The starting design is a 75-residue minibinder that lies with its first and third helices against its target, a DUF2946 family protein from Pseudomonadota.

Target sequence: MDDAVRLALAKWPDVPSCTGWLRLSRRGEWRVPEGPVRHAGLRAFIGRNYQATTDGRWFFQNGPQQVFVDLDYTPSVLHLENAGTLRTHTGTQVQSVSGAWFDEEGCLLLECEHGIALLDDRDLAAFCAHLEGDLETPGATLTLSWAGLRLEVGSIRQEEVATRFGFTSKPGG

Starting binder sequence: SGEPKSLSQIHYLLYEFMASIYQKRNTIHEARELFKEFLKFVRENAEDPEEAKEFANILFAAFIELLKDAEAARQ

Predicted complex (target, then binder):
């Protein structure tokens, strides 16, 4: 959290939150009613001040104001970089993966030290180099081999993800 | 002061400005008028006025959503 944000929150704790204005897309874009946030520095600022309440509502801390985020899917989105590095939409490198699932629409979910995350669909084909097994046979056992880790890839339904991993897609209802 | 202000300093001043608007119960119209004066201050005092102005505009827009909710609730 940035120093200016931390100091403002400490000094003015009574500013109410806002909901329904900030959205996180399945491709990791911050979006407001005018469209995507395009300025790289501003995206980085939002990402540095992005966190969850203890009950799983994700927000951007805009100084004294909590700006709750509507999630198109998961609280984090991963991008695949050259050499196989995974990075969150907030710019944080993923060091470890503890779980992997395909949902019924073919989206890949990874549980990492930053929580449950969606792999950006544009990276899925390249990321399949890390998957072993018959991707075309329903029910086939798939194994993820990434960064020296091996783990079985499970199946999950999209509707179960928020409950299973303890987050809220639309904090304002 | 005559020293240029960093982006972090401008952010803190913006948050102080927003807190004042909320505490004084200014209307959205009053808040936008006062924000024009804040942006003039940024233009004259920031180390990087264009970057600071862009951040201020977006961050203030999030605050305006709060004021819109408050006005809607009064109806």
């Amino acid at each position: 959290m940035d120093d200016a944000v931390r100091l403002a929150l400490a000094k003015w704790p009574d500013v109410p939150s806002c909901t329904g204005w900030l959205r996180l897309s399945r491709r990791g874009e911050w979006r407001v009613p005018e469209g995507p946030v395009r300025h790289a520095g501003l995206r980085a600022f939002i990402g540095r001040n992005y966190q969850a309440t203890t009950d799983g509502r994700w927000f951007f801390q805009n100084g004294p104001q909590q700006v709750f985020v509507d999630l198109d899917y998961t609280p984090s989105v991963l991008h695949l970089e050259n050499a196989g590095t995974l990075r969150t939409h907030t710019g944080t490198q993923v060091q470890s993966v503890s779980g992997a699932w395909f949902d019924e629409e073919g989206c890949l979910l990874l549980e990492c030290e930053h929580g449950i995350a969606l792999l950006d669909d544009r990276d899925l084909a390249a990321f399949c180099a890390h998957l072993e097994g018959d991707l075309e046979t329903p029910g086939a056992t798939l194994t993820l081999s990434w960064a020296g880790l091996r783990l079985e890839v499970g199946s999950i339904r999209q509707e179960e993800v928020a409950t299973r991993f303890g987050f809220t897609s639309k904090p304002g209802g | 002061s005559g020293e240029p202000k960093s982006l972090s300093q401008i952010h803190y001043l913006l948050y102080e400005f927003m807190a004042s608007i909320y505490q004084k119960r200014n209307t959205i119209h009053e808040a936008r008028e006062l924000f024009k004066e804040f942006l003039k201050f940024v233009r004259e005092n920031a180390e990087d006025p264009e970057e600071a102005k862009e951040f201020a505009n977006i961050l203030f827009a999030a605050f305006i959503e709060l004021l819109k909710d408050a006005e809607a609730a009064r109806q």

On binder helix 1, Tyr12 and Tyr15 cover the target's N-terminal helix, Glu16 and Ala19 meet target Trp12, and Tyr22 reaches the loop just beyond it. On helix 3, Phe55, Ile58 and Leu59 face a hydrophobic patch that includes target Leu42, Phe45 and Phe60. The backbone at binder Leu59 and Ala62 hydrogen bonds to target Asn62 and Gln65, respectively.

Nothing here has been assayed: all structures and effects on binding are computed. Each variant is made from, and compared with, the best design so far, called the parent.

Given A62G and F63R, the first variant is expected to fall far short of the parent in binding the target. In the parent, Ala62 rests against target Trp21 and Phe63 only grazes target Gln65. The variant cannot be placed reliably, so its contacts are unknown. Glycine may loosen the helix, or arginine may be a poor substitute for a hydrophobic ring, but the two effects cannot be separated.

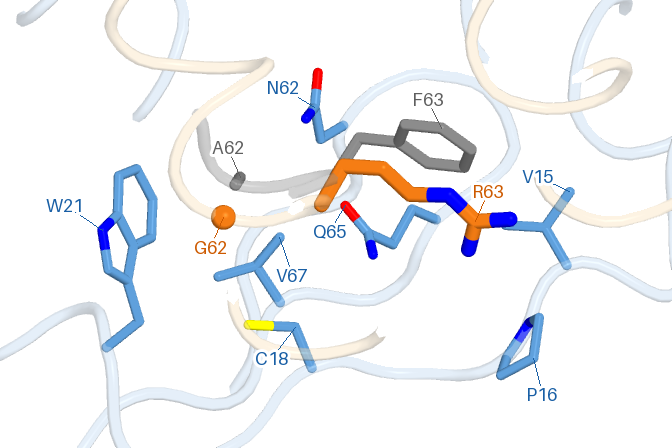
A62G and F63R, with old side chains in gray, new ones in orange, and target residues including Trp21 and Gln65 in blue. Dashes in these pictures mark polar contacts in a single prediction; some don't hold up in repeat predictions, and the text doesn't count them.

Set against the parent, the L59V variant is predicted to bind far worse. Leu59 reaches target Phe45, Phe60 and Asn62. Valine keeps the Asn62 contact and backbone hydrogen bond but misses both rings, and binder Phe55 loses target His39 and Gly41. A short side chain that branches at its beta carbon probably fits this patch poorly.

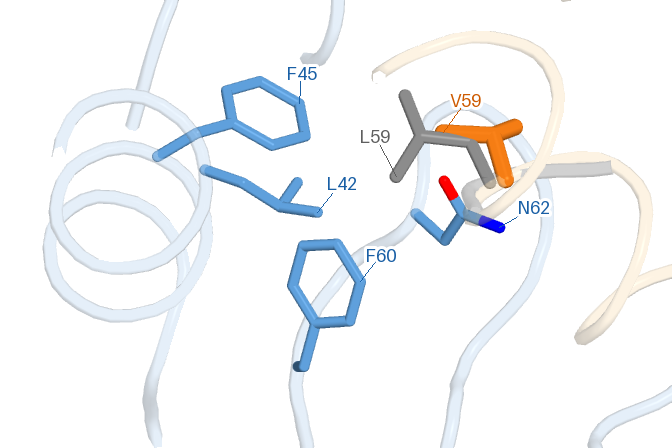
L59V beside target Leu42, Phe45, Phe60 and Asn62.

According to the prediction, A19K with L59I makes the binder far worse at holding the target. No dependable bound arrangement emerges. Lysine may crowd target Trp12, where the small Ala19 sits, and isoleucine shares valine's beta branching. Either replacement could be responsible.

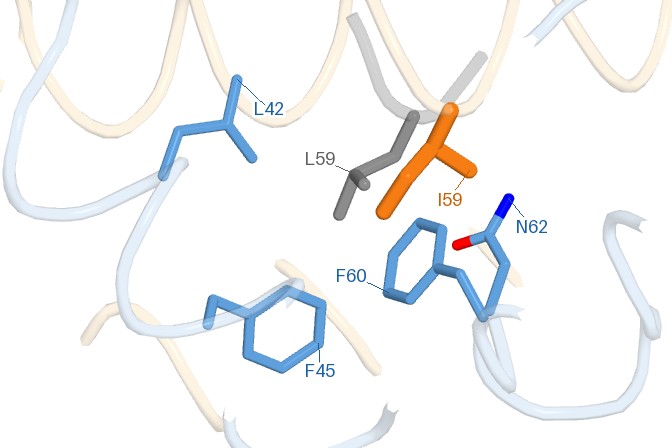
L59I among target Leu42, Phe45, Phe60 and Asn62.

With I58F, the variant is expected to surpass the parent in binding by a wide margin. Ile58 touches only target Leu42, whereas phenylalanine also reaches Trp21, Val32, Val37 and Ile46. The larger ring appears to fill a hydrophobic pocket that isoleucine leaves mostly empty, shielding more nonpolar surface from water. This variant becomes the parent.

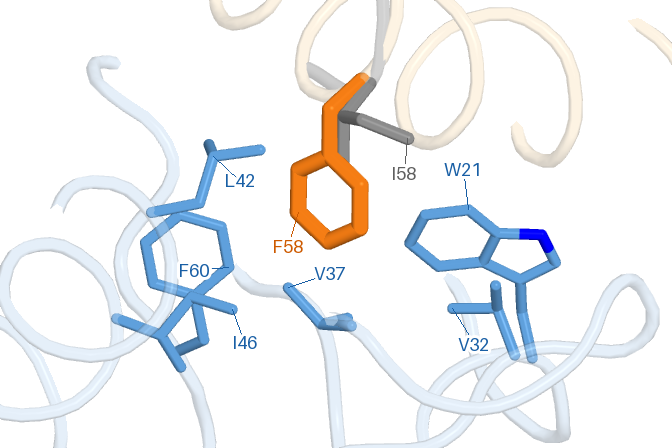
I58F with target Trp21, Val32, Val37, Leu42, Ile46 and Phe60.

The H29P variant is judged about equivalent to the parent in predicted binding. Position 29 lies in binder helix 2, where neither residue makes lasting contact with the target. Elsewhere, binder Glu51 goes from resting against target His39 to hydrogen bonding with it. Proline often disturbs helices, but no cost shows here. The parent is kept.

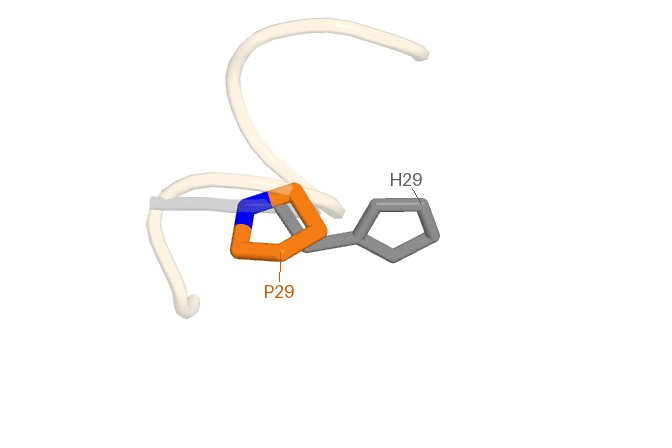
H29P, with no target residue near enough to be drawn.

The prediction is that Y12W weakens the binder's hold on the target. Binder Tyr12 lies against target Leu7, Ala8 and Trp12, and the new tryptophan keeps these while adding target Lys11. The contacts do not explain the decline, though the bulkier ring may sit less comfortably against the target's helix. Tyrosine stays.

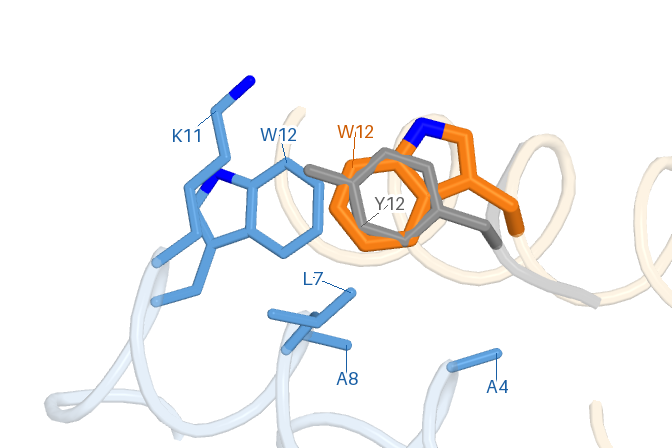
Binder Y12W against target Ala4, Leu7, Ala8, Lys11 and Trp12.

Given L59E, the variant is expected to bind about as well as the parent. Glutamate retains leucine's contacts with target Phe45 and Asn62, including the backbone hydrogen bond, but gives up Phe60. Binder Phe58 picks up that ring while losing target Val32, and binder Tyr15 loses its hydrogen bond to Asn62. Like leucine, glutamate is unbranched at the beta carbon, so shape and reach may matter more here than hydrophobicity. Phe58, absent from the valine and isoleucine variants, may also cushion the change. Leu59 is retained.

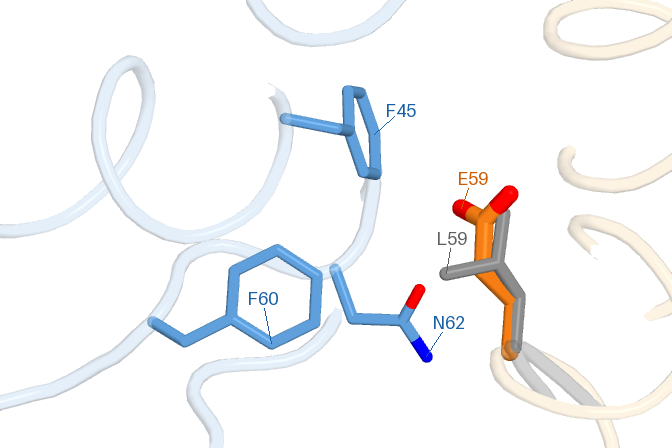
L59E next to target Phe45, Phe60 and Asn62.

Compared with the parent, the variant carrying H11I and D69Q is predicted to bind better. Ile11 meets target Phe45 as histidine does, but offers the ring a wholly nonpolar partner. Asp69 has no stable target contact, while the longer, neutral Gln69 touches target Cys18 and hydrogen bonds to the backbone of Thr19. Binder Tyr12 and Tyr15 also gain target Ala4. Either replacement may supply the benefit, and both pass into the new parent.

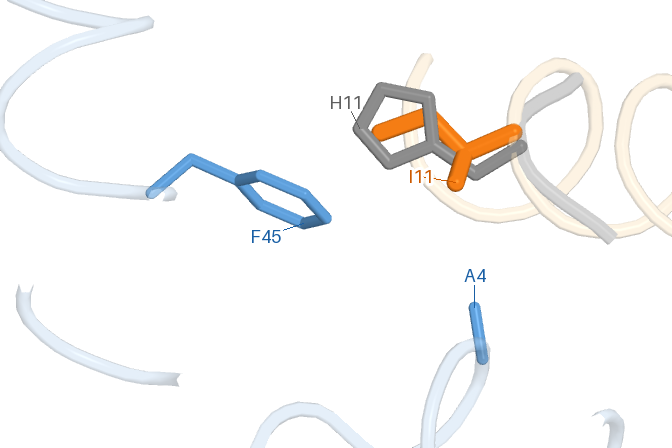
H11I near target Ala4 and Phe45.

As modelled, Y22I with E65Y leaves the binder no better or worse at holding the target. Tyr22 covers target Val15 and Pro16, but isoleucine only brushes Pro16. At binder position 65, tyrosine keeps target Trp21 and exchanges Cys18 for Gly20, hydrogen bonding to its backbone. A gain may offset a loss, or both may be unimportant. Neither replacement is kept.

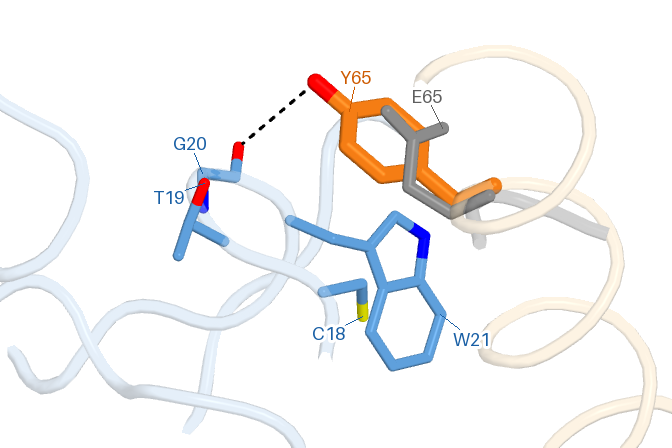
E65Y alongside target Cys18, Thr19, Gly20 and Trp21.

With Y12M and E54T, binding is expected to roughly equal the parent's. Methionine reproduces tyrosine's contacts with target Ala4, Leu7, Ala8 and Trp12, suggesting that a flexible nonpolar chain can stand in for the ring. Thr54 keeps glutamate's contact with target His39 and adds Leu42. The parent is unchanged.

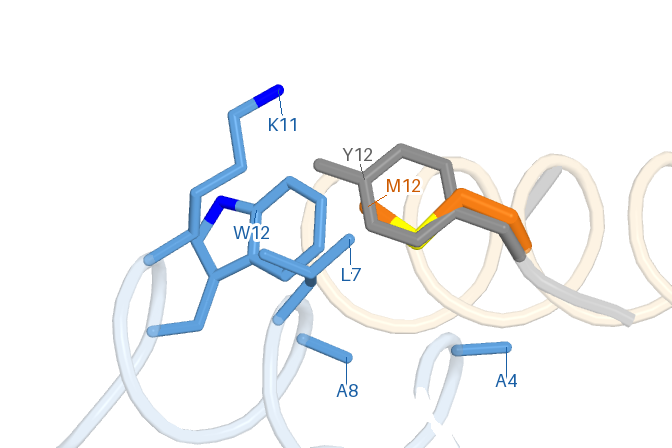
Y12M facing target Ala4, Leu7, Ala8, Lys11 and Trp12.

The variant with Y15D and Y22Q is judged worse than the parent in computed binding. Tyr15 spans target Ala4, Val5, Ala8 and the stretch from Asn62 to Pro64, hydrogen bonding to Asn62 and the Gly63 backbone. Aspartate retains only Pro64. Gln22 lets go of target Val15 and Pro16, and binder Ala62 loses its backbone bond to target Gln65. The extensive loss at position 15 is the likelier cause, although it is not tested alone. Both tyrosines stay.

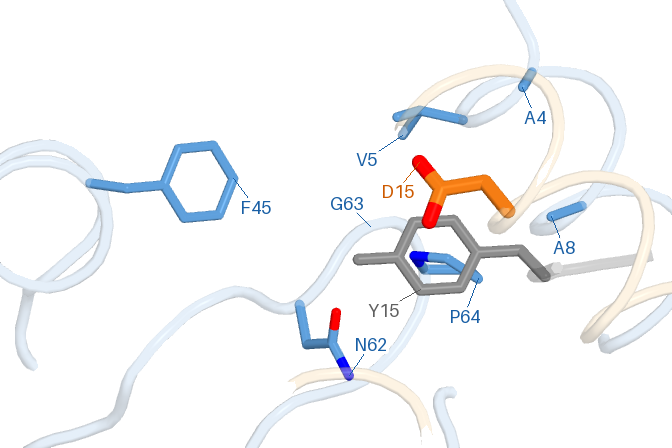
Y15D with target residues including Ala4, Val5, Ala8, Asn62, Gly63 and Pro64.

According to the prediction, E16H with Y22R makes little difference to the binder's hold. His16 meets target Trp12 just as glutamate does, and Arg22 keeps target Pro16 while losing Val15. Neither the negative charge at 16 nor the ring at 22 seems essential. The pair is not carried forward.

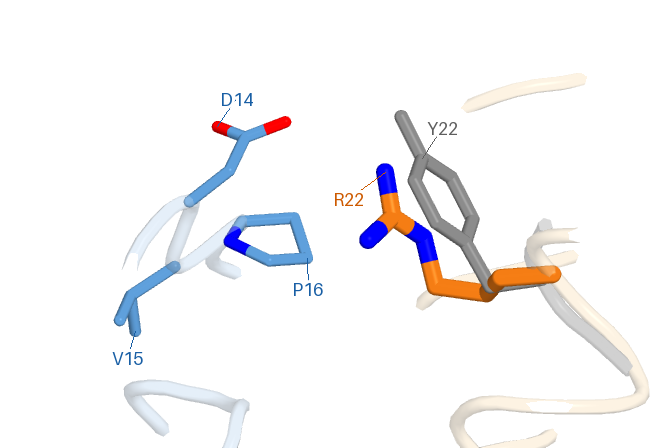
Y22R by target Asp14, Val15 and Pro16.

Given S6T and L66Q, the variant is expected to match the parent in binding. Position 6 is in a binder loop and has no persistent target contact with either residue. Leu66 touches target Pro16 and Gln65, while glutamine touches Pro16 and Ser17. This target loop apparently accepts a polar neighbor as readily as a nonpolar one. The parent stands.

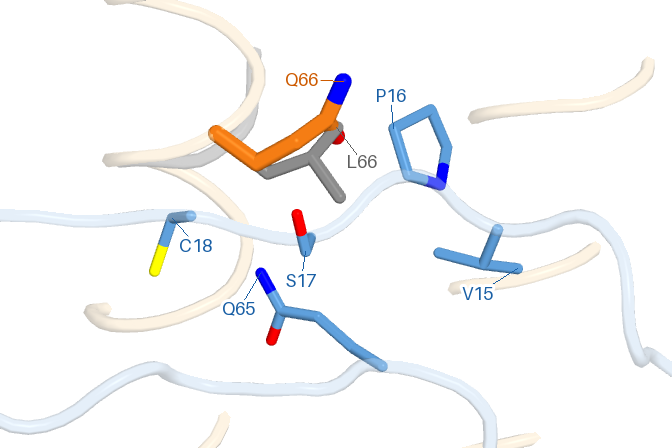
L66Q near target Val15, Pro16, Ser17, Cys18 and Gln65.

Weighed against the parent, the Y12L and A61N variant comes out about level in predicted binding. Of tyrosine's target partners, leucine keeps only Leu7. Ala61 rests against target Trp21 in the parent, and asparagine scarcely contacts it. The lost contacts seem to contribute little, and neither replacement is adopted.

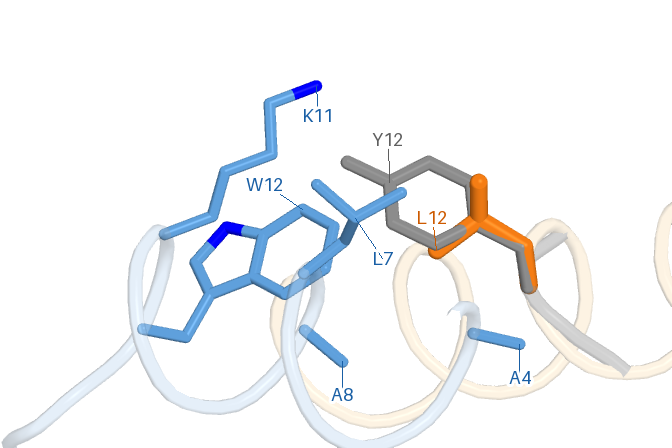
Y12L opposite target Ala4, Leu7, Ala8, Lys11 and Trp12.

In the prediction, Y22W with E65F neither tightens nor loosens the binder's hold appreciably. Trp22 covers target Val15 and Pro16 as tyrosine does, and Phe65 keeps target Trp21 while trading Cys18 for Gly20. Added aromatic bulk probably finds no pocket to fill along these loops. The parent remains in place.

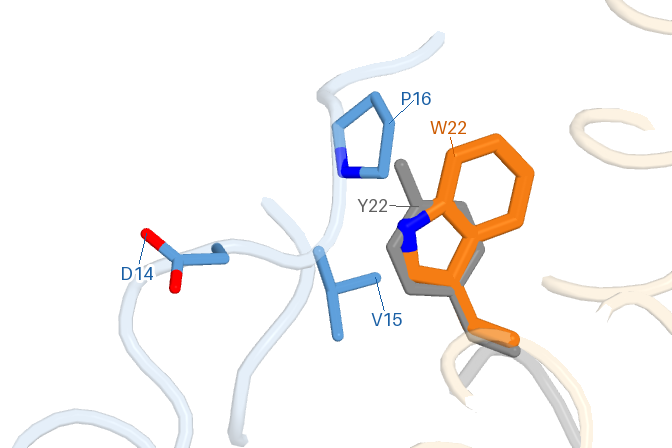
Y22W beside target Asp14, Val15 and Pro16.

With A62Q and L66G, the variant is expected to bind on a par with the parent. Gln62 preserves alanine's contact with target Trp21 and its backbone bond to Gln65, and extends to Phe60 and Val67. Gly66 only skims target Pro16 and Gln65, which leucine covers, and binder Phe58 and Ala61 lose target Trp21. There seems to be room for a longer side chain at 62, with gains and losses perhaps cancelling. The pair is dropped.

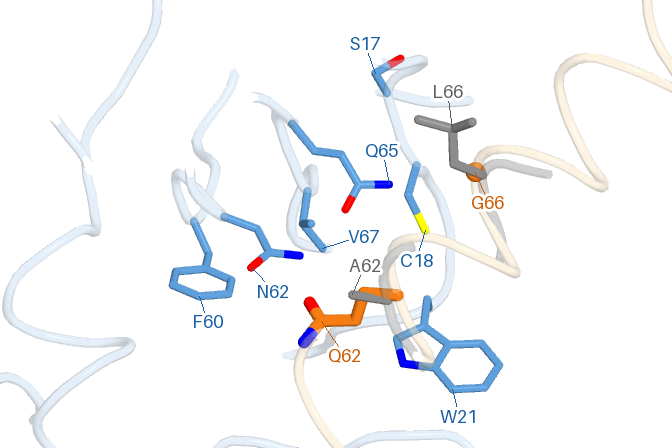
A62Q and L66G with target residues including Trp21, Phe60, Gln65 and Val67.

The A61G variant is judged about equivalent to the parent in modelled binding. Removing alanine's methyl group leaves only a faint contact with target Trp21, so that interaction is probably minor. Ala61 is retained.

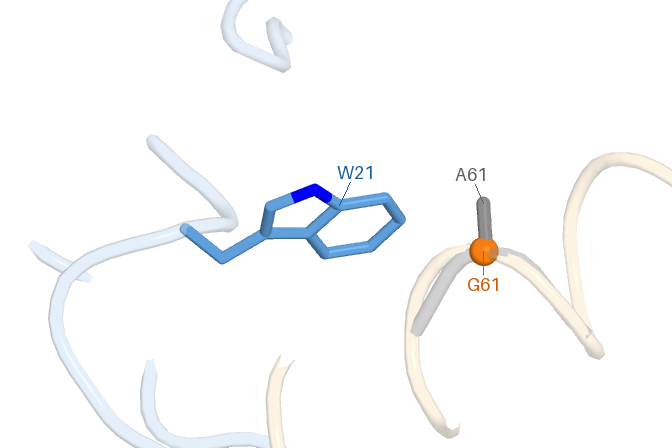
A61G next to target Trp21.

The best design overall carries H11I, I58F and D69Q. It is predicted to bind far better than the starting design, and its interface is modelled with confidence.

Final binder sequence: SGEPKSLSQIIYLLYEFMASIYQKRNTIHEARELFKEFLKFVRENAEDPEEAKEFANFLFAAFIELLKQAEAARQ

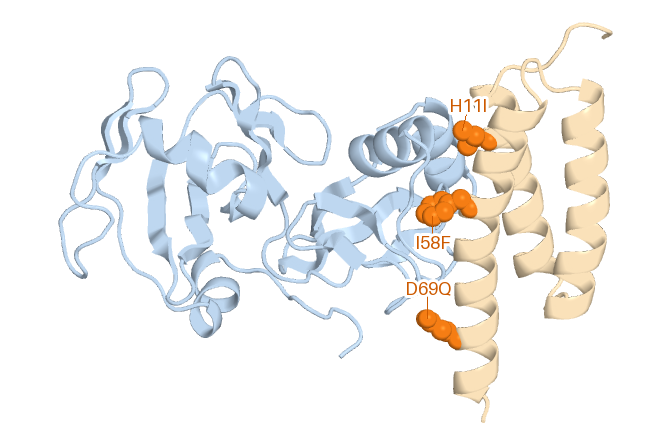
The whole final complex, with the target pale blue, the binder pale orange, and the side chains that differ from the start as orange spheres.

The predictions favor, above all, a binder that fills the hydrophobic pocket lined by target Trp21, Val32, Val37, Leu42 and Ile46. Phenylalanine at binder position 58 does this far better than isoleucine. Beside it, position 59 appears to need a side chain that reaches target Phe45 without beta branching: leucine serves, as does glutamate when Phe58 is present. On helix 1, Tyr15 is worth preserving for a ring and hydroxyl that link the target's N-terminal helix to the turn at Asn62. Nonpolar Ile11 against target Phe45 and Gln69 bonded to the backbone of target Thr19 are favored as a pair.

Binder positions 16, 22, 54, 61, 65 and 66 look permissive, though mostly on the evidence of paired replacements, and position 12 accepts tyrosine, methionine or leucine. The predictions argue against tryptophan at 12 and valine at 59. They also disfavor A62G with F63R, A19K with L59I, and Y15D with Y22Q, without settling which member of each pair does the harm.